Q: What is the target, and how does the starting design sit on it?

A: The target is a hydrogenase maturation protease from Desulfobulbaceae: MLARIICIGNPFIAADAAGPMVYGILAGCPLPASVNLVDGGLAGLRLLPLFEGCNQVIVVDAVEGFRADPGVIILDPATMPSAPVDYGHQAGLAYLLQAIPHILDPPVPEVVVVGIEGPATVPVCRQAARLCLDLVGSENGCPCRPESVSAG

The starting design is a 79-residue minibinder: MSEKEKLRKALRYARDKIIKAIDKLEEVTGRSSEEKRKTADEILDEAERIGSLEAQMNVLKYYLEIKIALKEAEERAKQ

Computed backbone of the complex, before any changes:
Amino acid sequence: MLARIICIGNPFIAADAAGPMVYGILAGCPLPASVNLVDGGLAGLRLLPLFEGCNQVIVVDAVEGFRADPGVIILDPATMPSAPVDYGHQAGLAYLLQAIPHILDPPVPEVVVVGIEGPATVPVCRQAARLCLDLVGSENGCPCRPESVSAG
Amino acid sequence: MSEKEKLRKALRYARDKIIKAIDKLEEVTGRSSEEKRKTADEILDEAERIGSLEAQMNVLKYYLEIKIALKEAEERAKQ
Repeated sequence: MLARIICIGNPFIAADAAGPMVYGILAGCPLPASVNLVDGGLAGLRLLPLFEGCNQVIVVDAVEGFRADPGVIILDPATMPSAPVDYGHQAGLAYLLQAIPHILDPPVPEVVVVGIEGPATVPVCRQAARLCLDLVGSENGCPCRPESVSAG
Repeated sequence: MSEKEKLRKALRYARDKIIKAIDKLEEVTGRSSEEKRKTADEILDEAERIGSLEAQMNVLKYYLEIKIALKEAEERAKQ
């Protein structure tokens, strides 16, 4: 059982640096062998092979238009506005993710998006990283995982 | 690794997958798919030359078109 976390964005553009920041945080965590962390760069066709050989894919990306306030959101790719042309990073990525179930041979992974709306601050990106670990069910992740925290 | 090298690897992967799907479509239908192979090569060569996300999206659109055609052909073969 393999889960893949794919972080997308341009670290040199502040508005598009959320994925790269989350990548950096997760790269500093002990990850189980069942979890593969990948720098997805600017997305595009290079993402296709990353959906093979795994049961679950989490895509981490800066998003716009899903929250009124800055923060983290989980998105189903099927519900995201999409376009088959490059009208913007987000719409093209959504189109690719929506095509995955149709173009891959079974088994097709479950795909979710962990979106970061607004400024990619350290607290928000840490929250996104924790959510990724929660979604893949890792007990060996960051010590701050909710499962390892005493009841308060 | 350069963005150009990452794109070339992705296009090589996509070409392999698209051509294999076209070959399977030819096998299932019993009809030549040479025009589809030529179209695939043209779209992939264009994406490599231009390199833009739009050109890459054209590859994905064609790949999806071929997979839909293959699924329809496989359904008909079950009759």

The binder's helix 1 lies along target Arg46, Leu48, Pro49 and Glu52. Its helix 3 covers a largely hydrophobic patch including target Leu45, Tyr95, Leu96 and Ile103, and binder Lys67 forms a salt bridge with target Asp105. Every structure and binding outcome here is computed, not measured. Each mutant alters the incumbent, the best binder so far.

Q: Binder Gln56 packs against target Leu45 and hydrogen-bonds to its backbone. Is Q56N likely to hurt the interaction?

A: Yes, it likely does. Asn56 still touches Leu45 but loses the hydrogen bond, probably because its amide falls one carbon short. Gln56 stays.

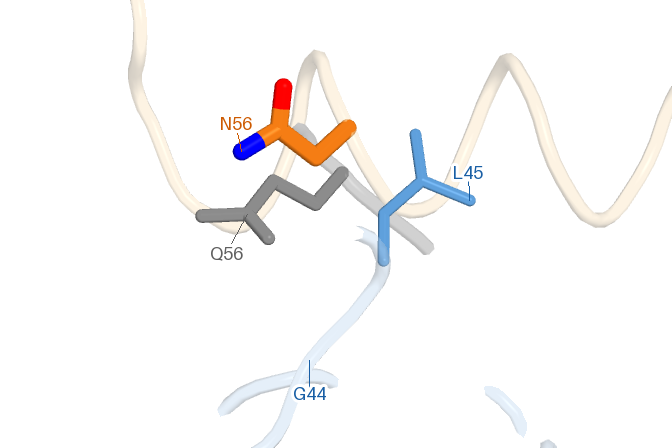
Q56N beside target Gly44 and Leu45, with the old side chain gray, the new one orange and target residues blue. Dashes in these pictures mark polar contacts in a single prediction; the text goes by what most predictions agree on, which may be fewer bonds.

Q: Binder Leu60 rests on target Tyr95 and Leu96. After L60Y, does predicted binding go down?

A: Yes, it goes down. Tyr60 hydrogen-bonds to the backbone of target Gly44 and Leu48, but leaves Tyr95, while binder Met57 and Leu64 lose contact with target Pro84 and His102, respectively. The ring may be too bulky here.

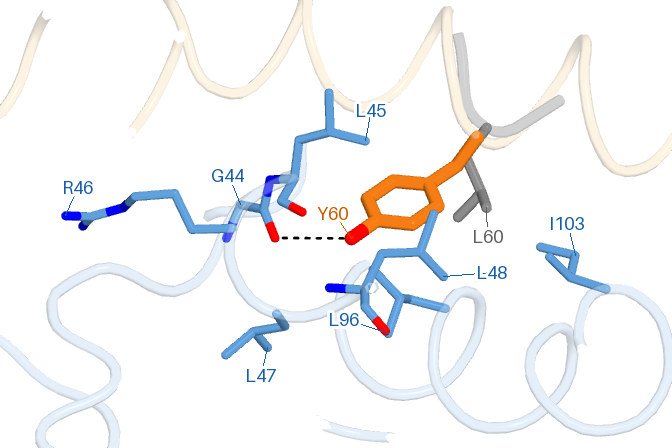
L60Y among target Gly44, Leu45, Leu48, Leu96 and Ile103.

Q: Binder Ala14 grazes target Leu45, and binder Tyr63 lies against target Leu48 and Ile103. Assume A14L and Y63K are introduced. Is binding predicted to drop?

A: Yes, sharply, and the mutant cannot be placed reliably on the target. Leucine may crowd the interface, or lysine may put a charge against hydrophobic residues; the pair cannot separate these explanations.

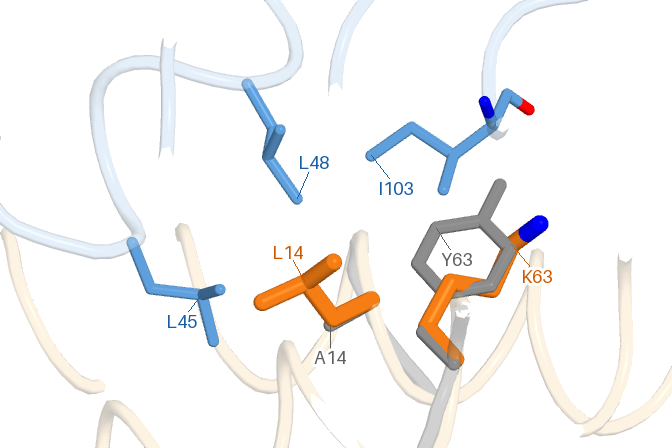
A14L and Y63K laid onto the incumbent's pose, near target Leu45, Leu48 and Ile103.

Q: Binder Leu11 only brushes target Leu45, and binder Leu60 sits on target Tyr95 and Leu96. Are L11Y and L60I together likely to hurt?

A: No, they should help, and this mutant becomes the incumbent. Tyr11 settles against Leu45, while Ile60 keeps both earlier partners and adds target Leu45 and Leu48. Fuller hydrophobic coverage may explain the gain, though neither mutation can be credited alone.

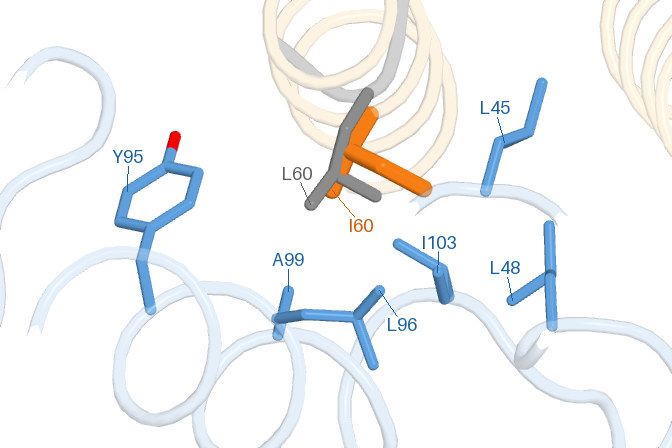
L60I among target Leu45, Leu48, Tyr95 and Leu96.

Q: Binder Tyr13 lies across target Leu48, Pro49 and Glu52, hydrogen-bonding to the last. After Y13F, does modelled binding fall?

A: No, it stays about level. Phe13 retains that packing without the hydrogen bond, suggesting the ring matters more than the hydroxyl. The incumbent keeps Tyr13.

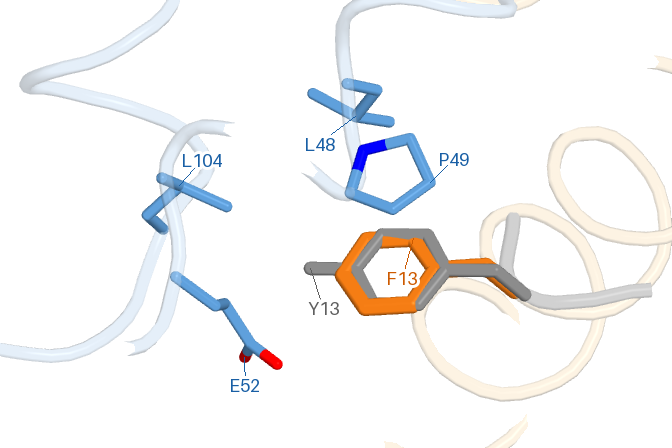
Y13F beside target Leu48, Pro49 and Glu52.

Q: Binder Ile60 touches target Leu45, Leu48, Tyr95 and Leu96. Assume I60V is introduced. Is binding predicted to drop?

A: No, it is predicted to hold, and Ile60 stays. Val60 retains only Tyr95 and Leu96, so isoleucine's extra reach appears dispensable.

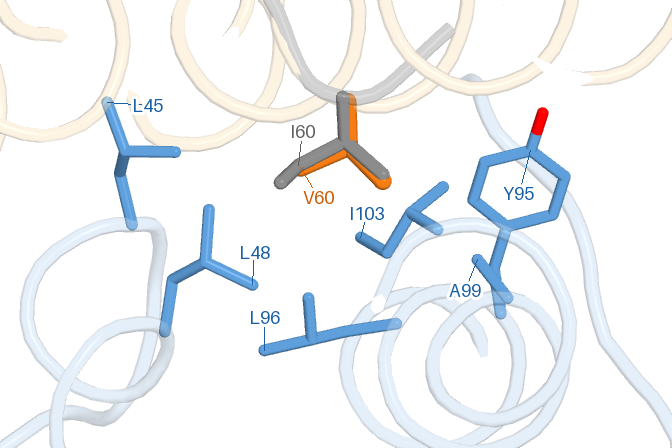
I60V among target Leu45, Leu48, Tyr95 and Leu96.

Q: In the incumbent, binder Ala14 packs against target Leu45. Is A14S likely to hurt?

A: No, the interaction probably stays much the same. Ser14 keeps the contact, presumably because it is nearly as small. Ala14 remains.

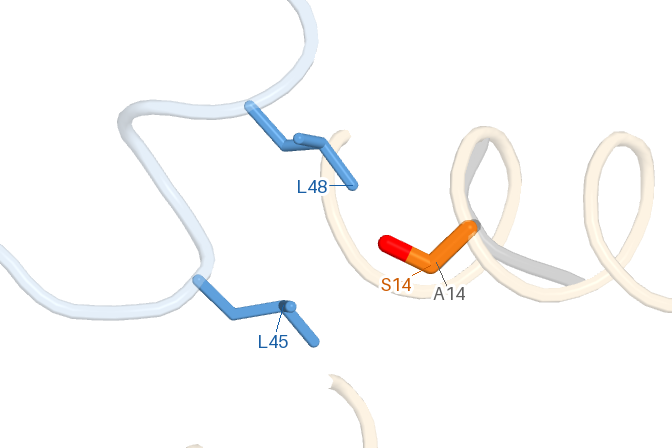
A14S near target Leu45 and Leu48.

Q: Binder Glu3 forms a salt bridge with target Arg46. After E3Q, does computed binding go down?

A: No, it goes up, making this the incumbent. Gln3 hydrogen-bonds to Arg46 and to both the side chain and backbone of target Asp39. Binder Lys6 also finds that backbone. A neutral amide can donate and accept hydrogen bonds, which plausibly suits neighbouring opposite charges better than an acid does.

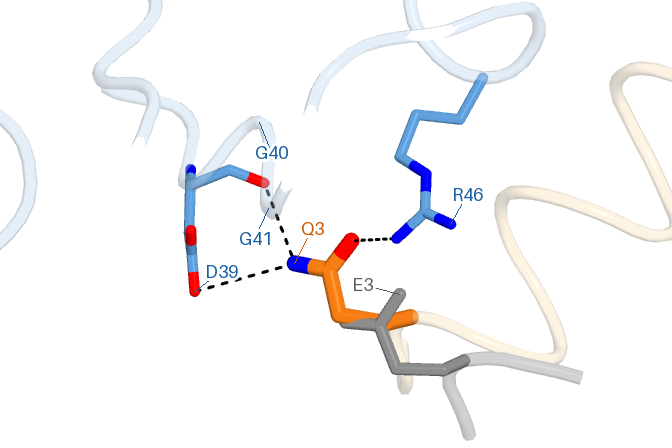
E3Q beside target Asp39 and Arg46.

Q: Binder Lys6 now hydrogen-bonds to the backbone of target Asp39. Assume K6M is introduced. Is binding predicted to drop?

A: No, it is predicted to rise, and Met6 joins the incumbent. It gives up the hydrogen bond and lies against target Arg46. Methionine can probably pack along arginine without the repulsion a lysine risks.

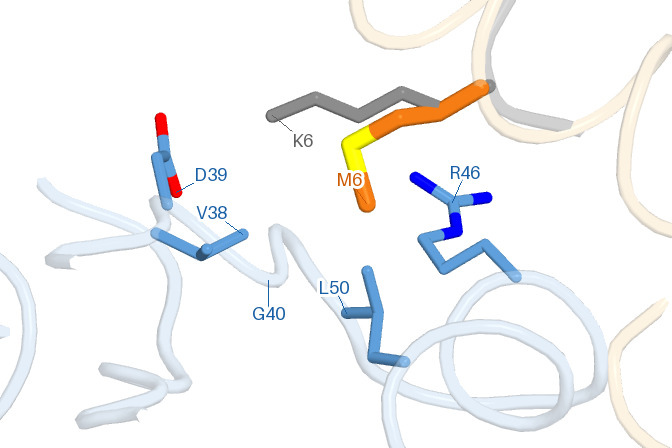
K6M near target Asp39, Arg46 and Leu50.

Q: Binder Lys17 makes a salt bridge to target Glu52. Is K17R likely to hurt?

A: No, little change is expected. Arg17 keeps the bridge, so either positive side chain seems to serve. Lys17 stays.

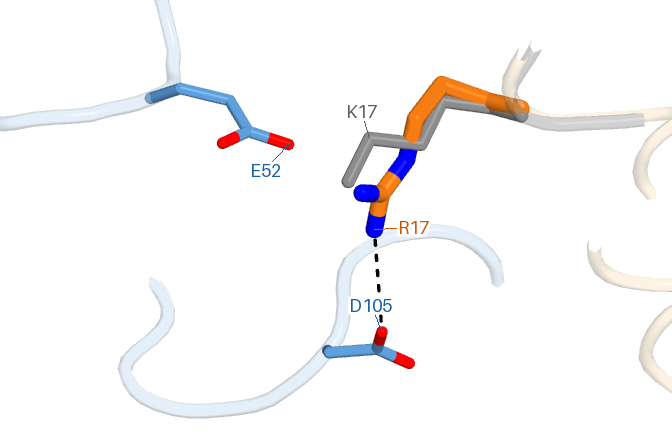
K17R near target Glu52 and Asp105.

Q: Binder Gln3 hydrogen-bonds to target Arg46 and the backbone of target Asp39. After Q3E, does predicted binding go down?

A: Yes, steeply. Glu3 finds no stable partner, failing even to recover its original salt bridge now that binder position 6 is methionine. It cannot donate a hydrogen bond, and Asp39 may repel it.

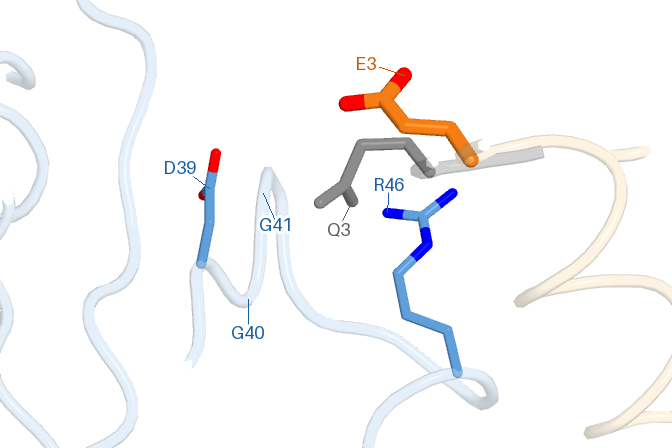
Q3E beside target Asp39 and Arg46.

Q: Binder Tyr13 still contacts target Leu48, Pro49 and Glu52, and binder Leu64 touches target His102 and Ile103. Assume Y13F and L64V are introduced. Is binding predicted to drop?

A: No, it is predicted to stay about level, leaving the incumbent unchanged. Phe13 loses the hydrogen bond to Glu52 but adds target Leu104, while Val64 keeps only Ile103. The surviving hydrophobic packing appears sufficient.

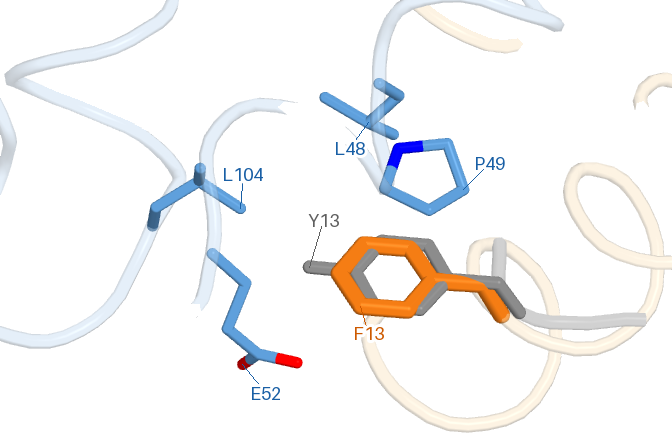
Y13F near target Leu48, Pro49, Glu52 and Leu104.

Q: Binder Leu7 leans on target Arg46, and binder Ile60 currently touches target Leu45, Leu48 and Tyr95. Are L7W and I60L likely to hurt?

A: Yes, probably a great deal. Trp7 still meets Arg46, and Leu60 touches target Tyr95 and Leu96. Binder Gln3 loses its bond to target Asp39, and binder Ala10 leaves target Leu45 and Pro49. Tryptophan may displace helix 1, but the change at 60 could also be responsible.

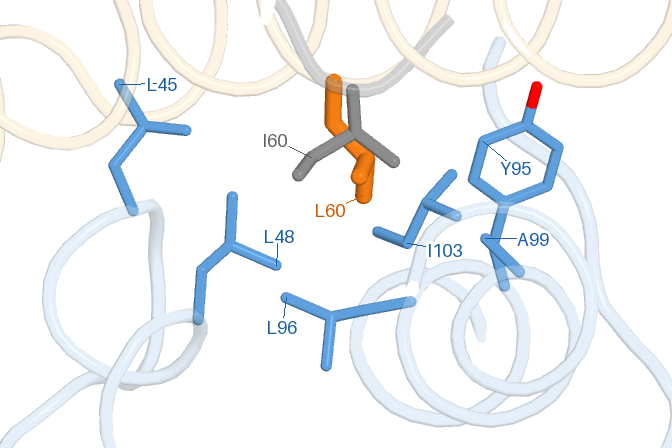
I60L among target Leu45, Leu48, Tyr95 and Leu96.

Q: Binder Ala10 nestles against target Leu45, Arg46 and Pro49. After A10T, does modelled binding fall?

A: Yes, a long way. Thr10 loses Pro49, binder Met6 and Leu7 come off Arg46, and binder Gln3 loses its bond to target Asp39. The branched side chain probably wedges helix 1 away from a close fit.

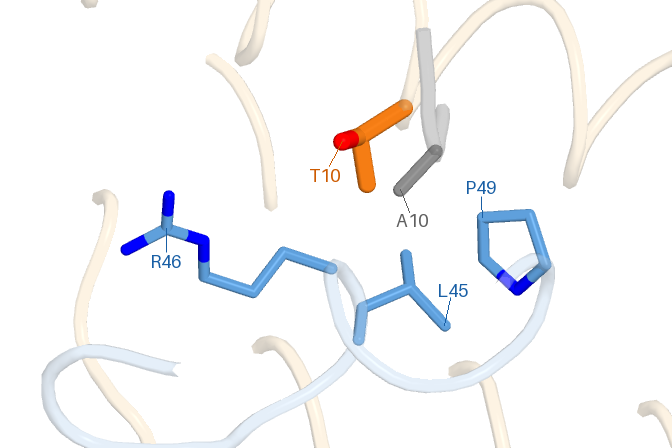
A10T against target Leu45, Arg46 and Pro49.

Q: Binder Lys61 now scarcely reaches target Tyr95. Assume K61R is introduced. Is binding predicted to drop?

A: No, it is predicted to hold steady. Arg61 touches target Pro84 to no evident benefit, suggesting a peripheral position. Lys61 stays.

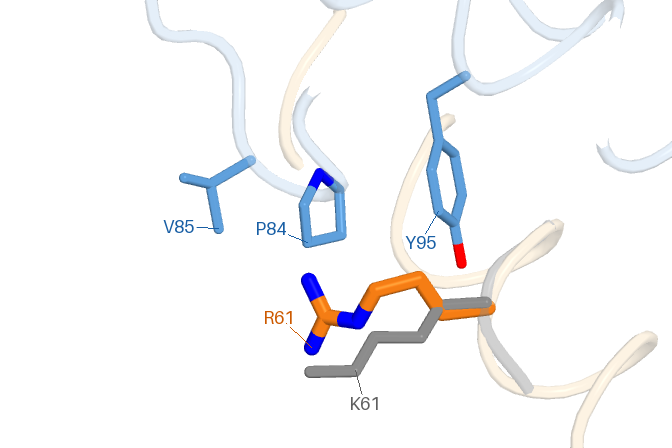
K61R near target Pro84, Val85 and Tyr95.

Q: Binder Leu53 skims target Leu42, Ala43 and Gly44, while binder Gln56 holds the backbone of target Leu45. Are L53Y and Q56W likely to hurt?

A: Yes, a large loss is expected. Tyr53 reaches target Val85 and Asp86 and hydrogen-bonds to the backbone of target Gly92. Trp56 covers target Gly44, Leu45 and Leu96 but lacks glutamine's hydrogen bond. That loss echoes Q56N, though either ring might also disturb the fit of helix 3.

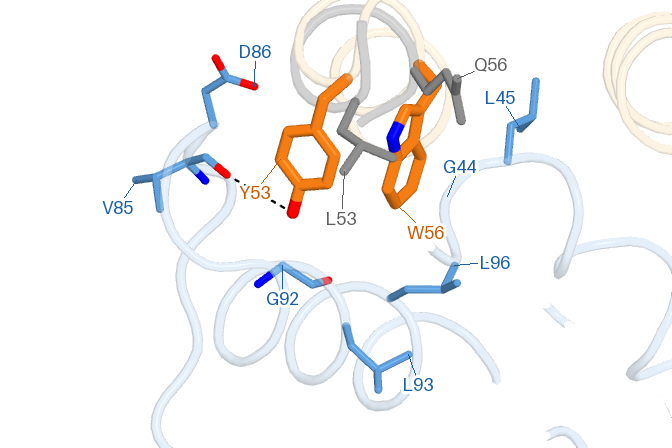
L53Y and Q56W near target Leu45, Val85, Asp86, Gly92 and Leu96.

Q: Binder Gln3 still links target Asp39 and Arg46. After Q3D, does computed binding go down?

A: Yes, it goes down. Asp3 only grazes Arg46, and is probably both too short and unfavorably charged near Asp39.

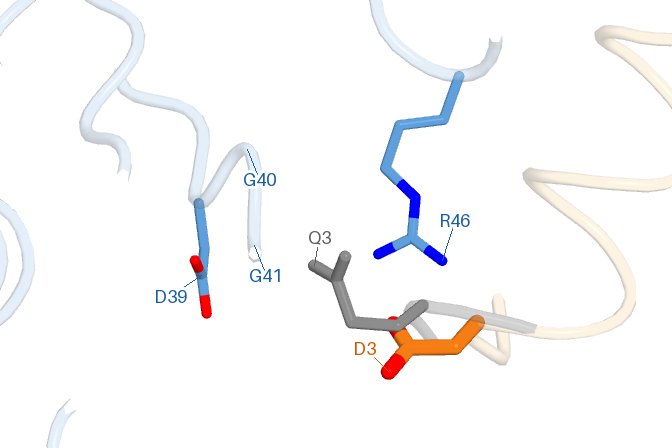
Q3D beside target Asp39 and Arg46.

Q: Assume Q3Y replaces that same glutamine and its hydrogen bonds. Is binding predicted to drop?

A: Yes, sharply. Tyr3 packs against target Arg46 but makes neither hydrogen bond. Being neutral is evidently not enough; the amide's reach and geometry seem to matter.

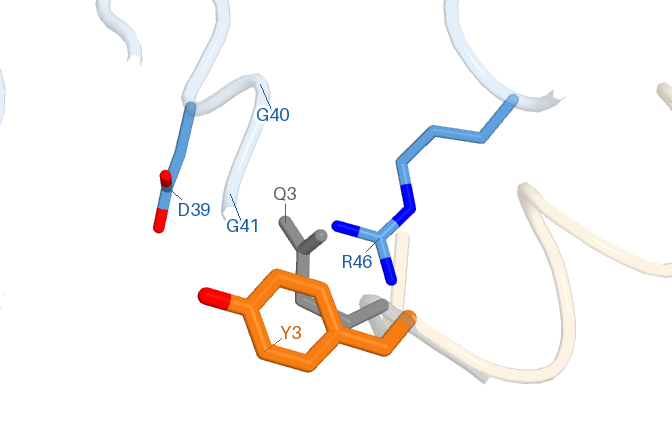
Q3Y beside target Asp39 and Arg46.

Q: Which design comes out best overall?

A: The one carrying E3Q, K6M, L11Y and L60I, whose interface is confidently modelled and whose predicted binding is far better than the start's: MSQKEMLRKAYRYARDKIIKAIDKLEEVTGRSSEEKRKTADEILDEAERIGSLEAQMNVIKYYLEIKIALKEAEERAKQ

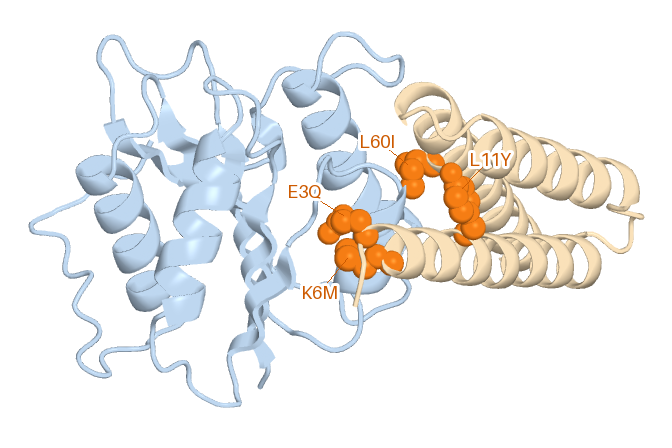
The final complex, with the target pale blue, the binder pale orange and side chains that differ from the start as orange spheres.

Q: What does this target want from a binder?

A: Around target Asp39 and Arg46, the predictions favor glutamine at binder position 3, methionine over lysine at 6, and a small alanine at 10. Around target Leu45, they favor Gln56 for its backbone hydrogen bond, and a compact hydrophobic residue at 60: isoleucine, which arrives together with Tyr11, or valine.

An aromatic ring at binder position 13 covers target Leu48 and Pro49, alanine or serine fits at 14, and either lysine or arginine at 17 pairs with target Glu52. Binder Met57, Tyr63, Leu64 and Lys67 complete the interface from target Tyr95 to Asp105, though none is tested alone.

The predictions disfavor acids or tyrosine at binder position 3, threonine at 10, asparagine at 56 and tyrosine at 60, along with the pairs A14L with Y63K, L7W with I60L, and L53Y with Q56W. Extra bulk appears risky wherever it could displace the contacts that hold the helices in place.